Engineer: The target is mannose-6-phosphate isomerase from Nitrososphaerota, possibly a single domain of it: MILLCNLDGPVVEKRPWGHFERFTLNEPVTVKLVYLEGDKRLSLQYHNNRSEFWKVVKGPVRVQLDGDTRLLQTGDTTLIPAKSQHRLEGAGVDAIILEISLGNFDESDIVRIQDDYKRQ

The starting binder is this nanobody: EVQLVESGGGLVQTGGSLRLSCTASGSLSSLGSMGWYRQVPGTQYELVAGIARKGLTLYEDSVKGRFTISRDNAKNTLYLQMNSLKPEDTGMYYCAGRIGNTDRFSWGQGTQVTVSS

How does it sit?

Analyst: All structures and changes in binding here are predictions rather than measurements. Numbering is sequential along each chain, not by an antibody scheme.

The nanobody gathers around a short helix near the target's N-terminus. Binder Ser33, Tyr37, Leu47 and Phe105 surround target Leu4, while Ala52, Leu56 and Leu58 in CDR2 cover target Leu7. From CDR3, Arg98 and Asn101 hydrogen-bond to the target's backbone, and Asp103 forms a salt bridge with target Arg22. Framework Asp61 pairs with target Lys83.

Engineer: What happens when the binder takes p.Gly50Leu + p.Ile51Trp + p.Asn101Val + p.Asp103Leu?

Analyst: The modelled interaction gets much weaker, and no reliable pose emerges. Leucine at 103 cannot keep the salt bridge to target Arg22, valine changes the side chain against target Val12, and the larger CDR2 residues may crowd target Leu7. These effects cannot be separated. The starting design remains the parent sequence, the best so far, on which each mutant is built.

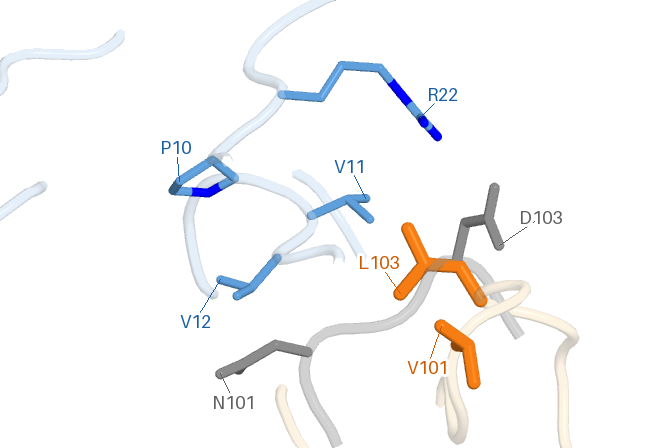
Binder p.Asp103Leu + p.Asn101Val overlaid on the parent pose near target Pro10, Val11, Val12 and Arg22, with old side chains gray, new ones orange and target residues blue. Dashes in these pictures mark polar contacts in a single prediction; the text follows the consensus of the predictions, so the two can differ.

Engineer: And p.Leu58Phe + p.Asp103Glu?

Analyst: This pair is computed to be unfavorable and is dropped. Binder Leu58 lies against target Ile2, Leu7 and Pro81. Both mutations preserve chemical character while adding size, so fit may suffer, but the mutant's placement is too uncertain to tell.

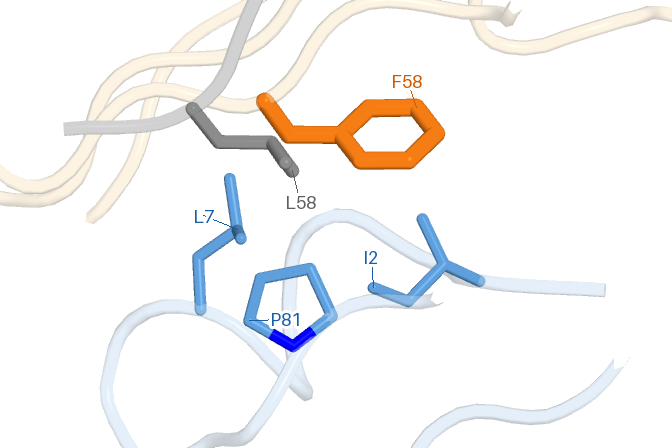
Binder p.Leu58Phe beside target Ile2, Leu7 and Pro81.

Engineer: What about p.Leu28Ile + p.Ala52Ser + p.Leu56Tyr + p.Asp103Tyr?

Analyst: It is expected to reduce affinity sharply. Binder Leu28 has no consistent target contact, but positions 52 and 56 both touch target Leu7, and tyrosine at 103 removes the charge facing target Arg22. Without a dependable pose, either site could be responsible.

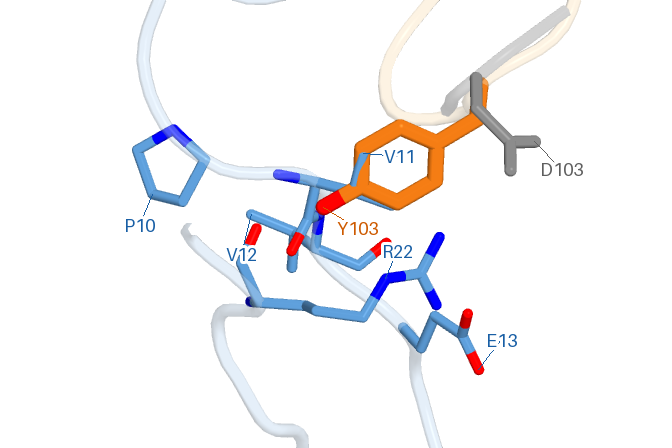
Binder p.Asp103Tyr overlaid on the parent pose near target Val11, Val12 and Arg22.

Engineer: How does p.Gly32Phe + p.Ser33Asn + p.Leu56Asp + p.Leu58Val fare?

Analyst: It is far inferior by the score, with no settled pose. CDR1 gains bulk beside target Asp8, while CDR2 trades its leucines on target Leu7 for an acid and a shorter side chain. Crowding and lost hydrophobic cover are both plausible.

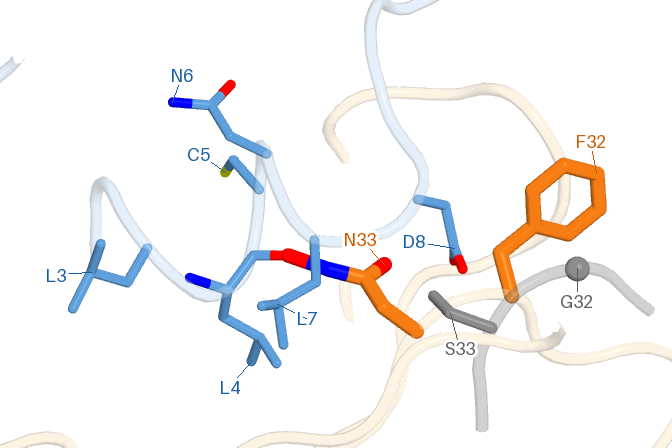
Binder p.Ser33Asn + p.Gly32Phe beside target Leu4, Leu7 and Asp8.

Engineer: Take p.Leu56Gln + p.Leu58Phe.

Analyst: Predicted binding is essentially unchanged, so the parent sequence stays. Binder Gln56 leaves target Leu7 and only brushes target Leu65, Arg70, Thr78 and Leu79. Binder Phe58 keeps target Ile2 and Leu7 but loses Pro81. A ring at 58 therefore seems tolerable in this setting.

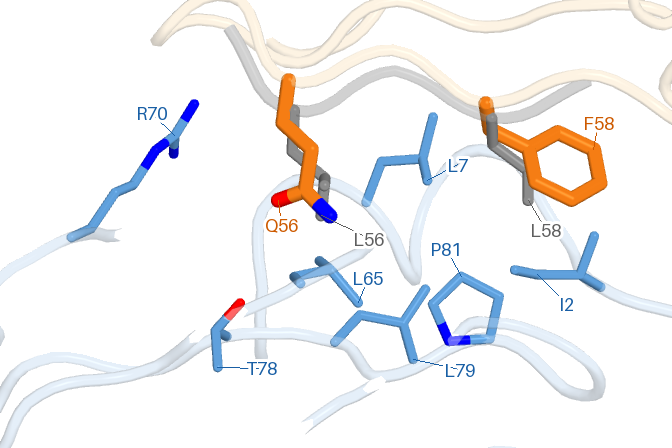
Binder p.Leu58Phe + p.Leu56Gln among target Ile2, Leu7, Thr78, Leu79 and Pro81.

Engineer: What does p.Phe105Leu do alone?

Analyst: It is expected to enhance affinity, and it enters the parent sequence. This CDR3 residue rests on target Leu4 and Cys5 both before and after, while binder Leu58 loses its contact with target Leu7. The contacts do not explain the gain, though a smaller, more flexible hydrophobic side chain may fit the helix better.

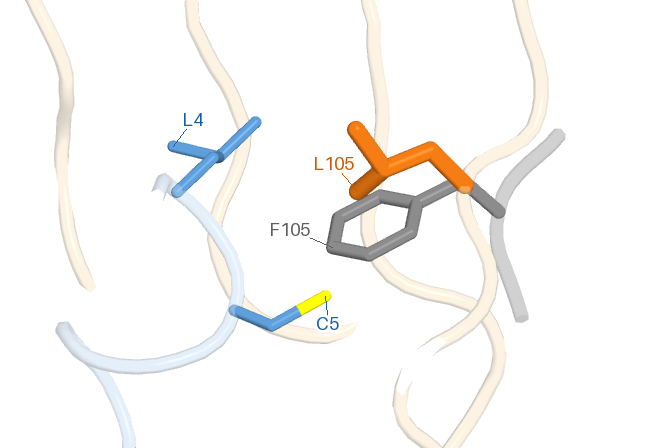
Binder p.Phe105Leu beside target Leu4 and Cys5.

Engineer: From there, p.Ser33Gly + p.Lys54Arg + p.Gly97Asp + p.Arg98Gly?

Analyst: That is computed to be strongly unfavorable, and its placement is unresolved. Binder Arg98 hydrogen-bonds to the backbone of target Cys5, Gly9 and Pro10, a reach that glycine lacks. Aspartate at 97 also puts charge near target Leu4. Either could hurt, but neither is isolated.

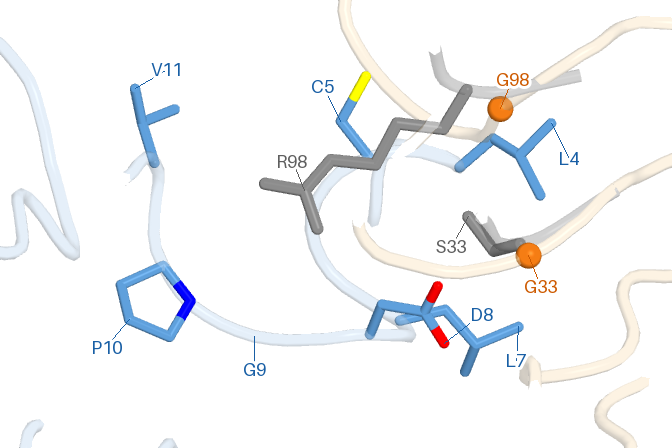
Binder p.Ser33Gly + p.Arg98Gly overlaid on the parent pose near target Cys5, Asp8, Gly9 and Pro10.

Engineer: And p.Asp103Tyr by itself?

Analyst: The modelled interaction gets far weaker, leaving no trustworthy pose. Here one mutation suffices. The likely cause is the lost salt bridge to target Arg22, perhaps compounded by the ring's bulk.

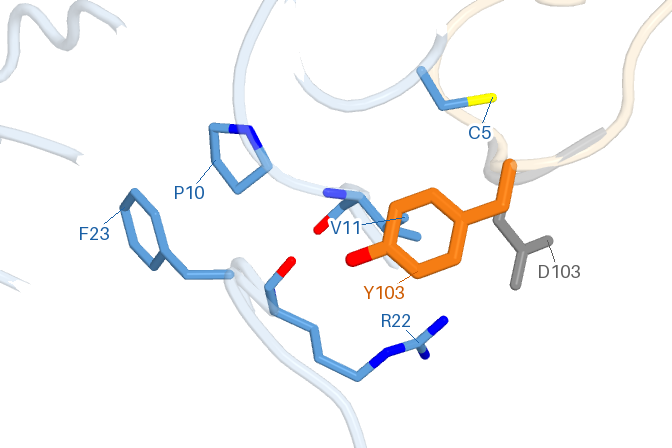
Binder p.Asp103Tyr overlaid on the parent pose near target Val11, Arg22 and Phe23.

Engineer: What about p.Gly32Asp?

Analyst: By the score, it is greatly inferior. Binder Gly32 only grazes target Asp8, and an acid there could repel it. CDR1 may also need glycine's small size or backbone freedom. No clear pose distinguishes these explanations.

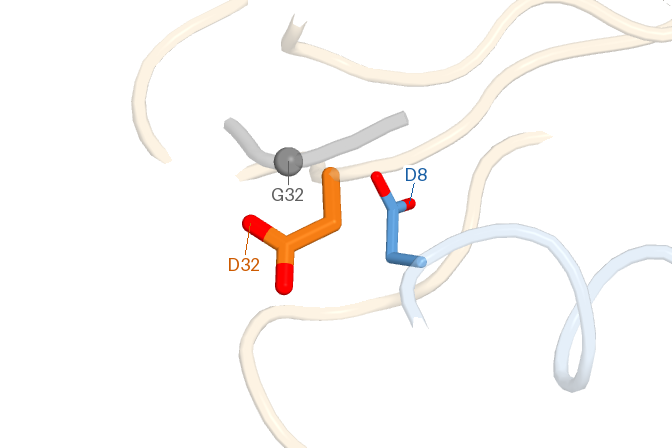
Binder p.Gly32Asp beside target Asp8.

Engineer: Consider p.Ala52Ser + p.Leu56Arg + p.Asp103Asn + p.Leu105Ile.

Analyst: This mutant is expected to reduce affinity greatly and cannot be placed reliably. Asparagine keeps roughly aspartate's shape but offers target Arg22 no charge. The other mutations alter packing against target Leu4, Cys5, Leu7 and Leu79, so charge may be only part of the cause.

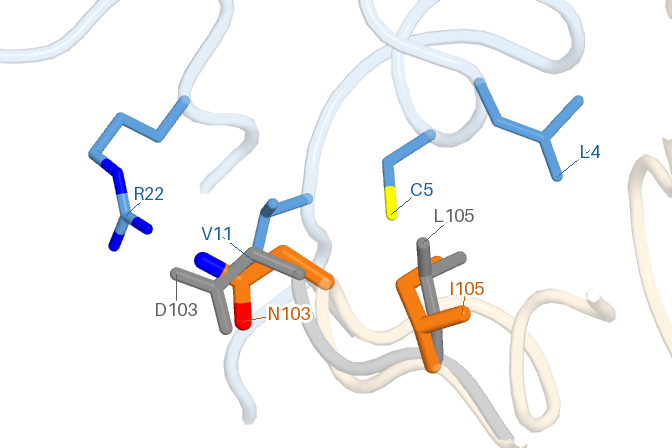
Binder p.Asp103Asn + p.Leu105Ile overlaid on the parent pose near target Leu4, Cys5, Val11 and Arg22.

Engineer: How about p.Ser33Gly + p.Met34Leu?

Analyst: The modelled interaction gets stronger, and both CDR1 mutations join the parent sequence. Binder Gly33 gives up serine's packing and its hydrogen bond to target Leu4, but keeps the backbone bond to target Asp8. Position 34 only skims target Leu4 either way.

Target Asp8 gains packing from binder Ala52 and a salt bridge from binder Arg53. Binder Leu58 regains target Leu7, although binder Arg98 loses its bond to target Cys5. The loops may settle better around the helix, but the credit belongs to the pair.

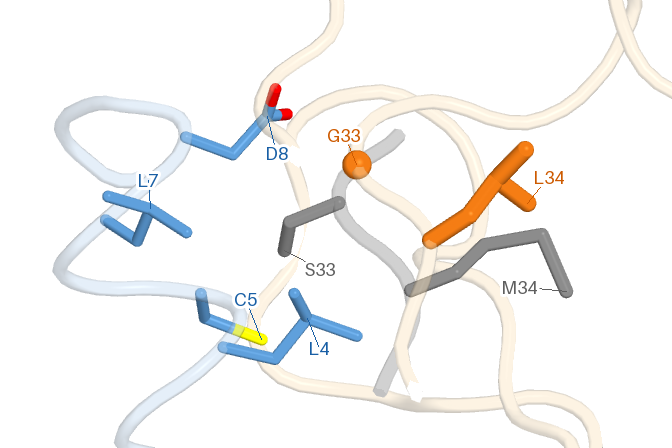
Binder p.Ser33Gly + p.Met34Leu beside target Leu4, Cys5, Leu7 and Asp8.

Engineer: What follows from p.Gly32Val + p.Ala96Pro + p.Arg98Ile + p.Leu105Ile?

Analyst: The set is computed to be highly unfavorable, with no convincing pose. In the parent sequence, binder Arg98 now pairs with target Asp8 and bonds to the backbone of target Gly9 and Pro10. Isoleucine's side chain can do neither, and valine and proline may also distort their loops.

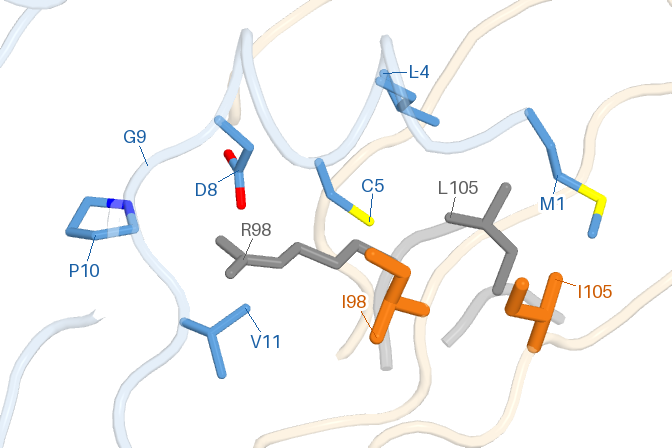
Binder p.Arg98Ile + p.Leu105Ile overlaid on the parent pose near target Cys5, Asp8, Gly9 and Pro10.

Engineer: And p.Gly32Arg + p.Leu34Phe + p.Gly55Ile + p.Ala96Gly?

Analyst: It comes out far inferior by the score. The original residues make only glancing contact with target Asp8, Leu4 and Arg70, and the new pose is uncertain, so contacts explain little. Replacing glycines with large residues may disturb loop shape.

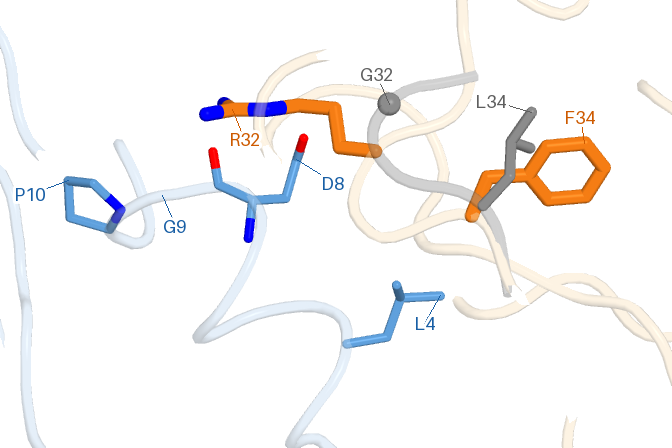
Binder p.Gly32Arg + p.Leu34Phe overlaid on the parent pose near target Leu4, Asp8, Gly9 and Pro10.

Engineer: What about p.Leu56Gln + p.Leu58Tyr + p.Gly97Ala + p.Asp103Glu?

Analyst: This combination is computed to be favorable and becomes the parent sequence. Binder Gln56 still lies against target Leu7 and Leu65, and its amide offers what leucine cannot: hydrogen bonds to target Thr78 and the Leu79 backbone. Binder Tyr58 keeps target Leu7 and Pro81, exchanging Leu3 for Ile2. Binder Ala97 just reaches target Leu4, and Glu103 preserves the bridge to target Arg22.

Elsewhere, binder Leu47 shifts from target Leu4 to Ile2, binder Leu105 regains target Leu4, and binder Ala52 loses target Asp8. The new hydrogen bonds may help, but Gln56 does not make them in the earlier Phe58 mutant, so context seems to matter.

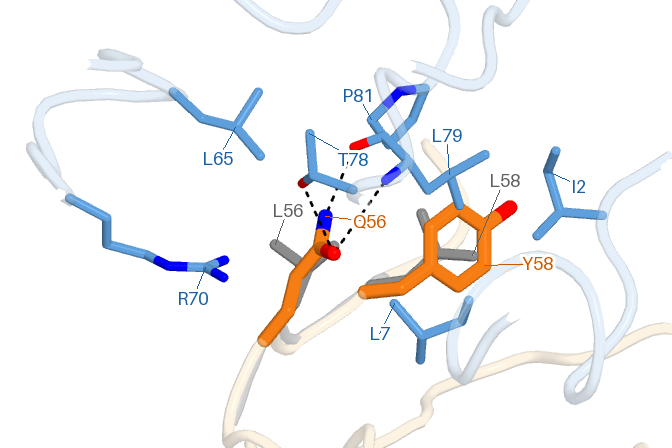
Binder p.Leu56Gln + p.Leu58Tyr among target Ile2, Leu7, Leu65, Thr78, Leu79 and Pro81.

Engineer: How does p.Glu103Gly fare?

Analyst: It is expected to reduce affinity severely, and no firm pose remains. Glycine removes the acid facing target Arg22. Since both a large and a tiny neutral residue fare badly as single mutations here, lost charge is the simplest inference.

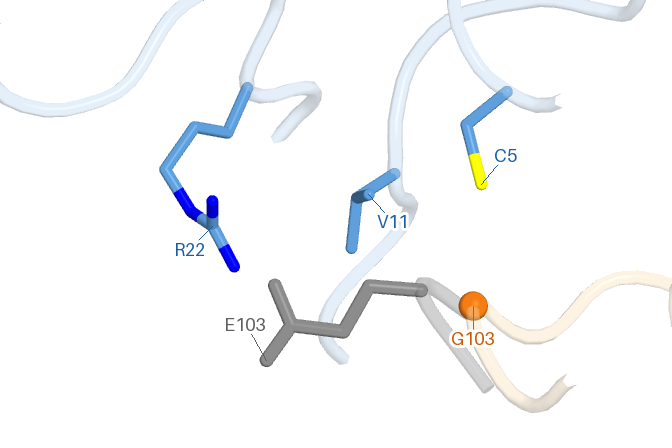
Binder p.Glu103Gly overlaid on the parent pose near target Cys5, Val11 and Arg22.

Engineer: Take p.Gly35Leu + p.Arg53Leu + p.Tyr58Phe + p.Arg98Asn.

Analyst: The modelled interaction becomes much weaker, with its geometry in doubt. Both binder arginines that pair with target Asp8 disappear, and position 35 gains bulk near target Leu4. Leaving that aspartate without its partners is a plausible cost.

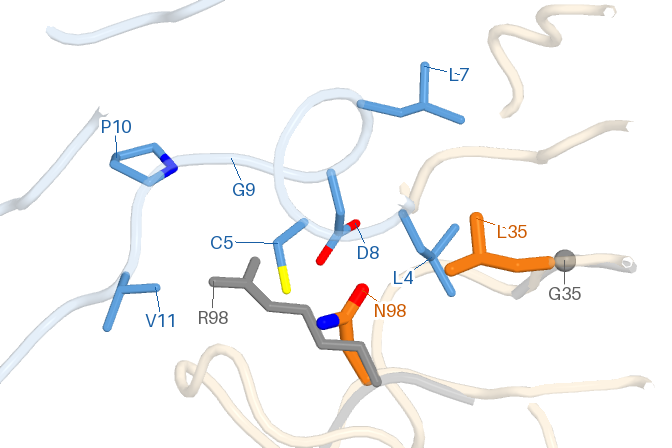
Binder p.Arg98Asn + p.Gly35Leu overlaid on the parent pose near target Leu4, Asp8, Gly9 and Pro10.

Engineer: And p.Ala52Ser + p.Gln56Arg + p.Tyr58Leu + p.Glu103Asn?

Analyst: These are computed to be very unfavorable together. With no reliable pose, I can only infer that neutralizing position 103 breaks the bridge to target Arg22, and that arginine at 56 may not reproduce glutamine's bonds to target Thr78 and Leu79.

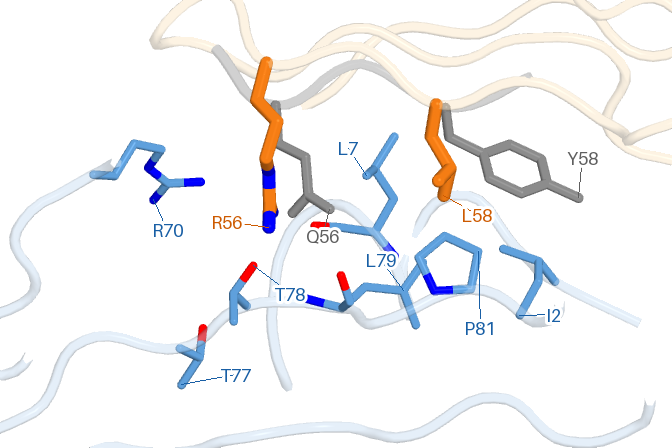
Binder p.Gln56Arg + p.Tyr58Leu overlaid on the parent pose near target Leu7, Arg70, Thr78 and Leu79.

Engineer: What does p.Gly50Ile + p.Asn101Leu do?

Analyst: It is far inferior by the score and has no well-defined pose. Binder Gly50 lightly touches target Leu4 and Leu7, where isoleucine may not fit. Binder Asn101 bonds to target Val12 through its backbone, which leucine could in principle also do, but its packing would change. Either mutation could be responsible.

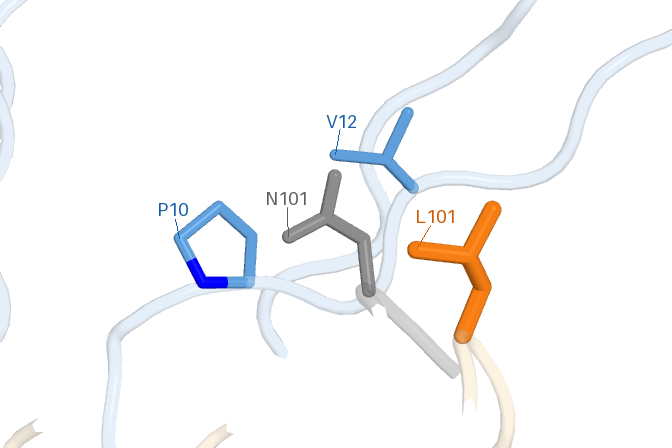
Binder p.Asn101Leu beside target Pro10 and Val12.

Engineer: Which design is best overall?

Analyst: The one carrying p.Ser33Gly + p.Met34Leu + p.Leu56Gln + p.Leu58Tyr + p.Gly97Ala + p.Asp103Glu + p.Phe105Leu. It is far superior to the start by the score, and its interface is predicted with moderate confidence. Its sequence is: EVQLVESGGGLVQTGGSLRLSCTASGSLSSLGGLGWYRQVPGTQYELVAGIARKGQTYYEDSVKGRFTISRDNAKNTLYLQMNSLKPEDTGMYYCAARIGNTERLSWGQGTQVTVSS

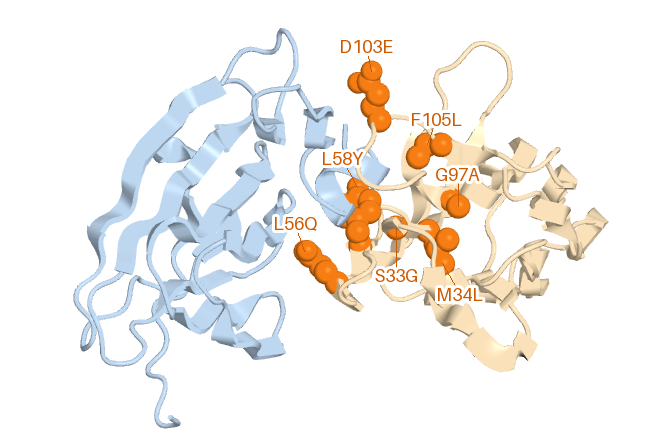
The whole final complex, with the target pale blue, the binder pale orange and side chains that differ from the start as orange spheres.

Engineer: What does this target want from a binder?

Analyst: The predictions most clearly favor an acid at binder 103, facing target Arg22. Aspartate and glutamate can both make that bridge, although glutamate also appears in an unfavorable pair with Phe58. Binder arginines at 53 and 98 complement target Asp8, though neither is changed alone. In the final model, binder Lys54 and Asp61 also pair with target Asp76 and Lys83, and binder Asn101 holds the backbone of target Val12.

Around target Ile2, Leu4 and Leu7, the predictions favor hydrophobic or aromatic cover from binder Tyr37, Leu47, Ala52, Tyr58 and Leu105, with leucine preferred to phenylalanine at 105. Binder Gly33 and a hydrogen-bonding Gln56 are supported only within their combinations.

They argue against neutral residues at binder 103 and against aspartate at 32. Less directly, they also disfavor other replacements of binder Gly32, loss of Arg98, and bulk at Gly35 or Gly50, where small residues may leave room for the target's helix.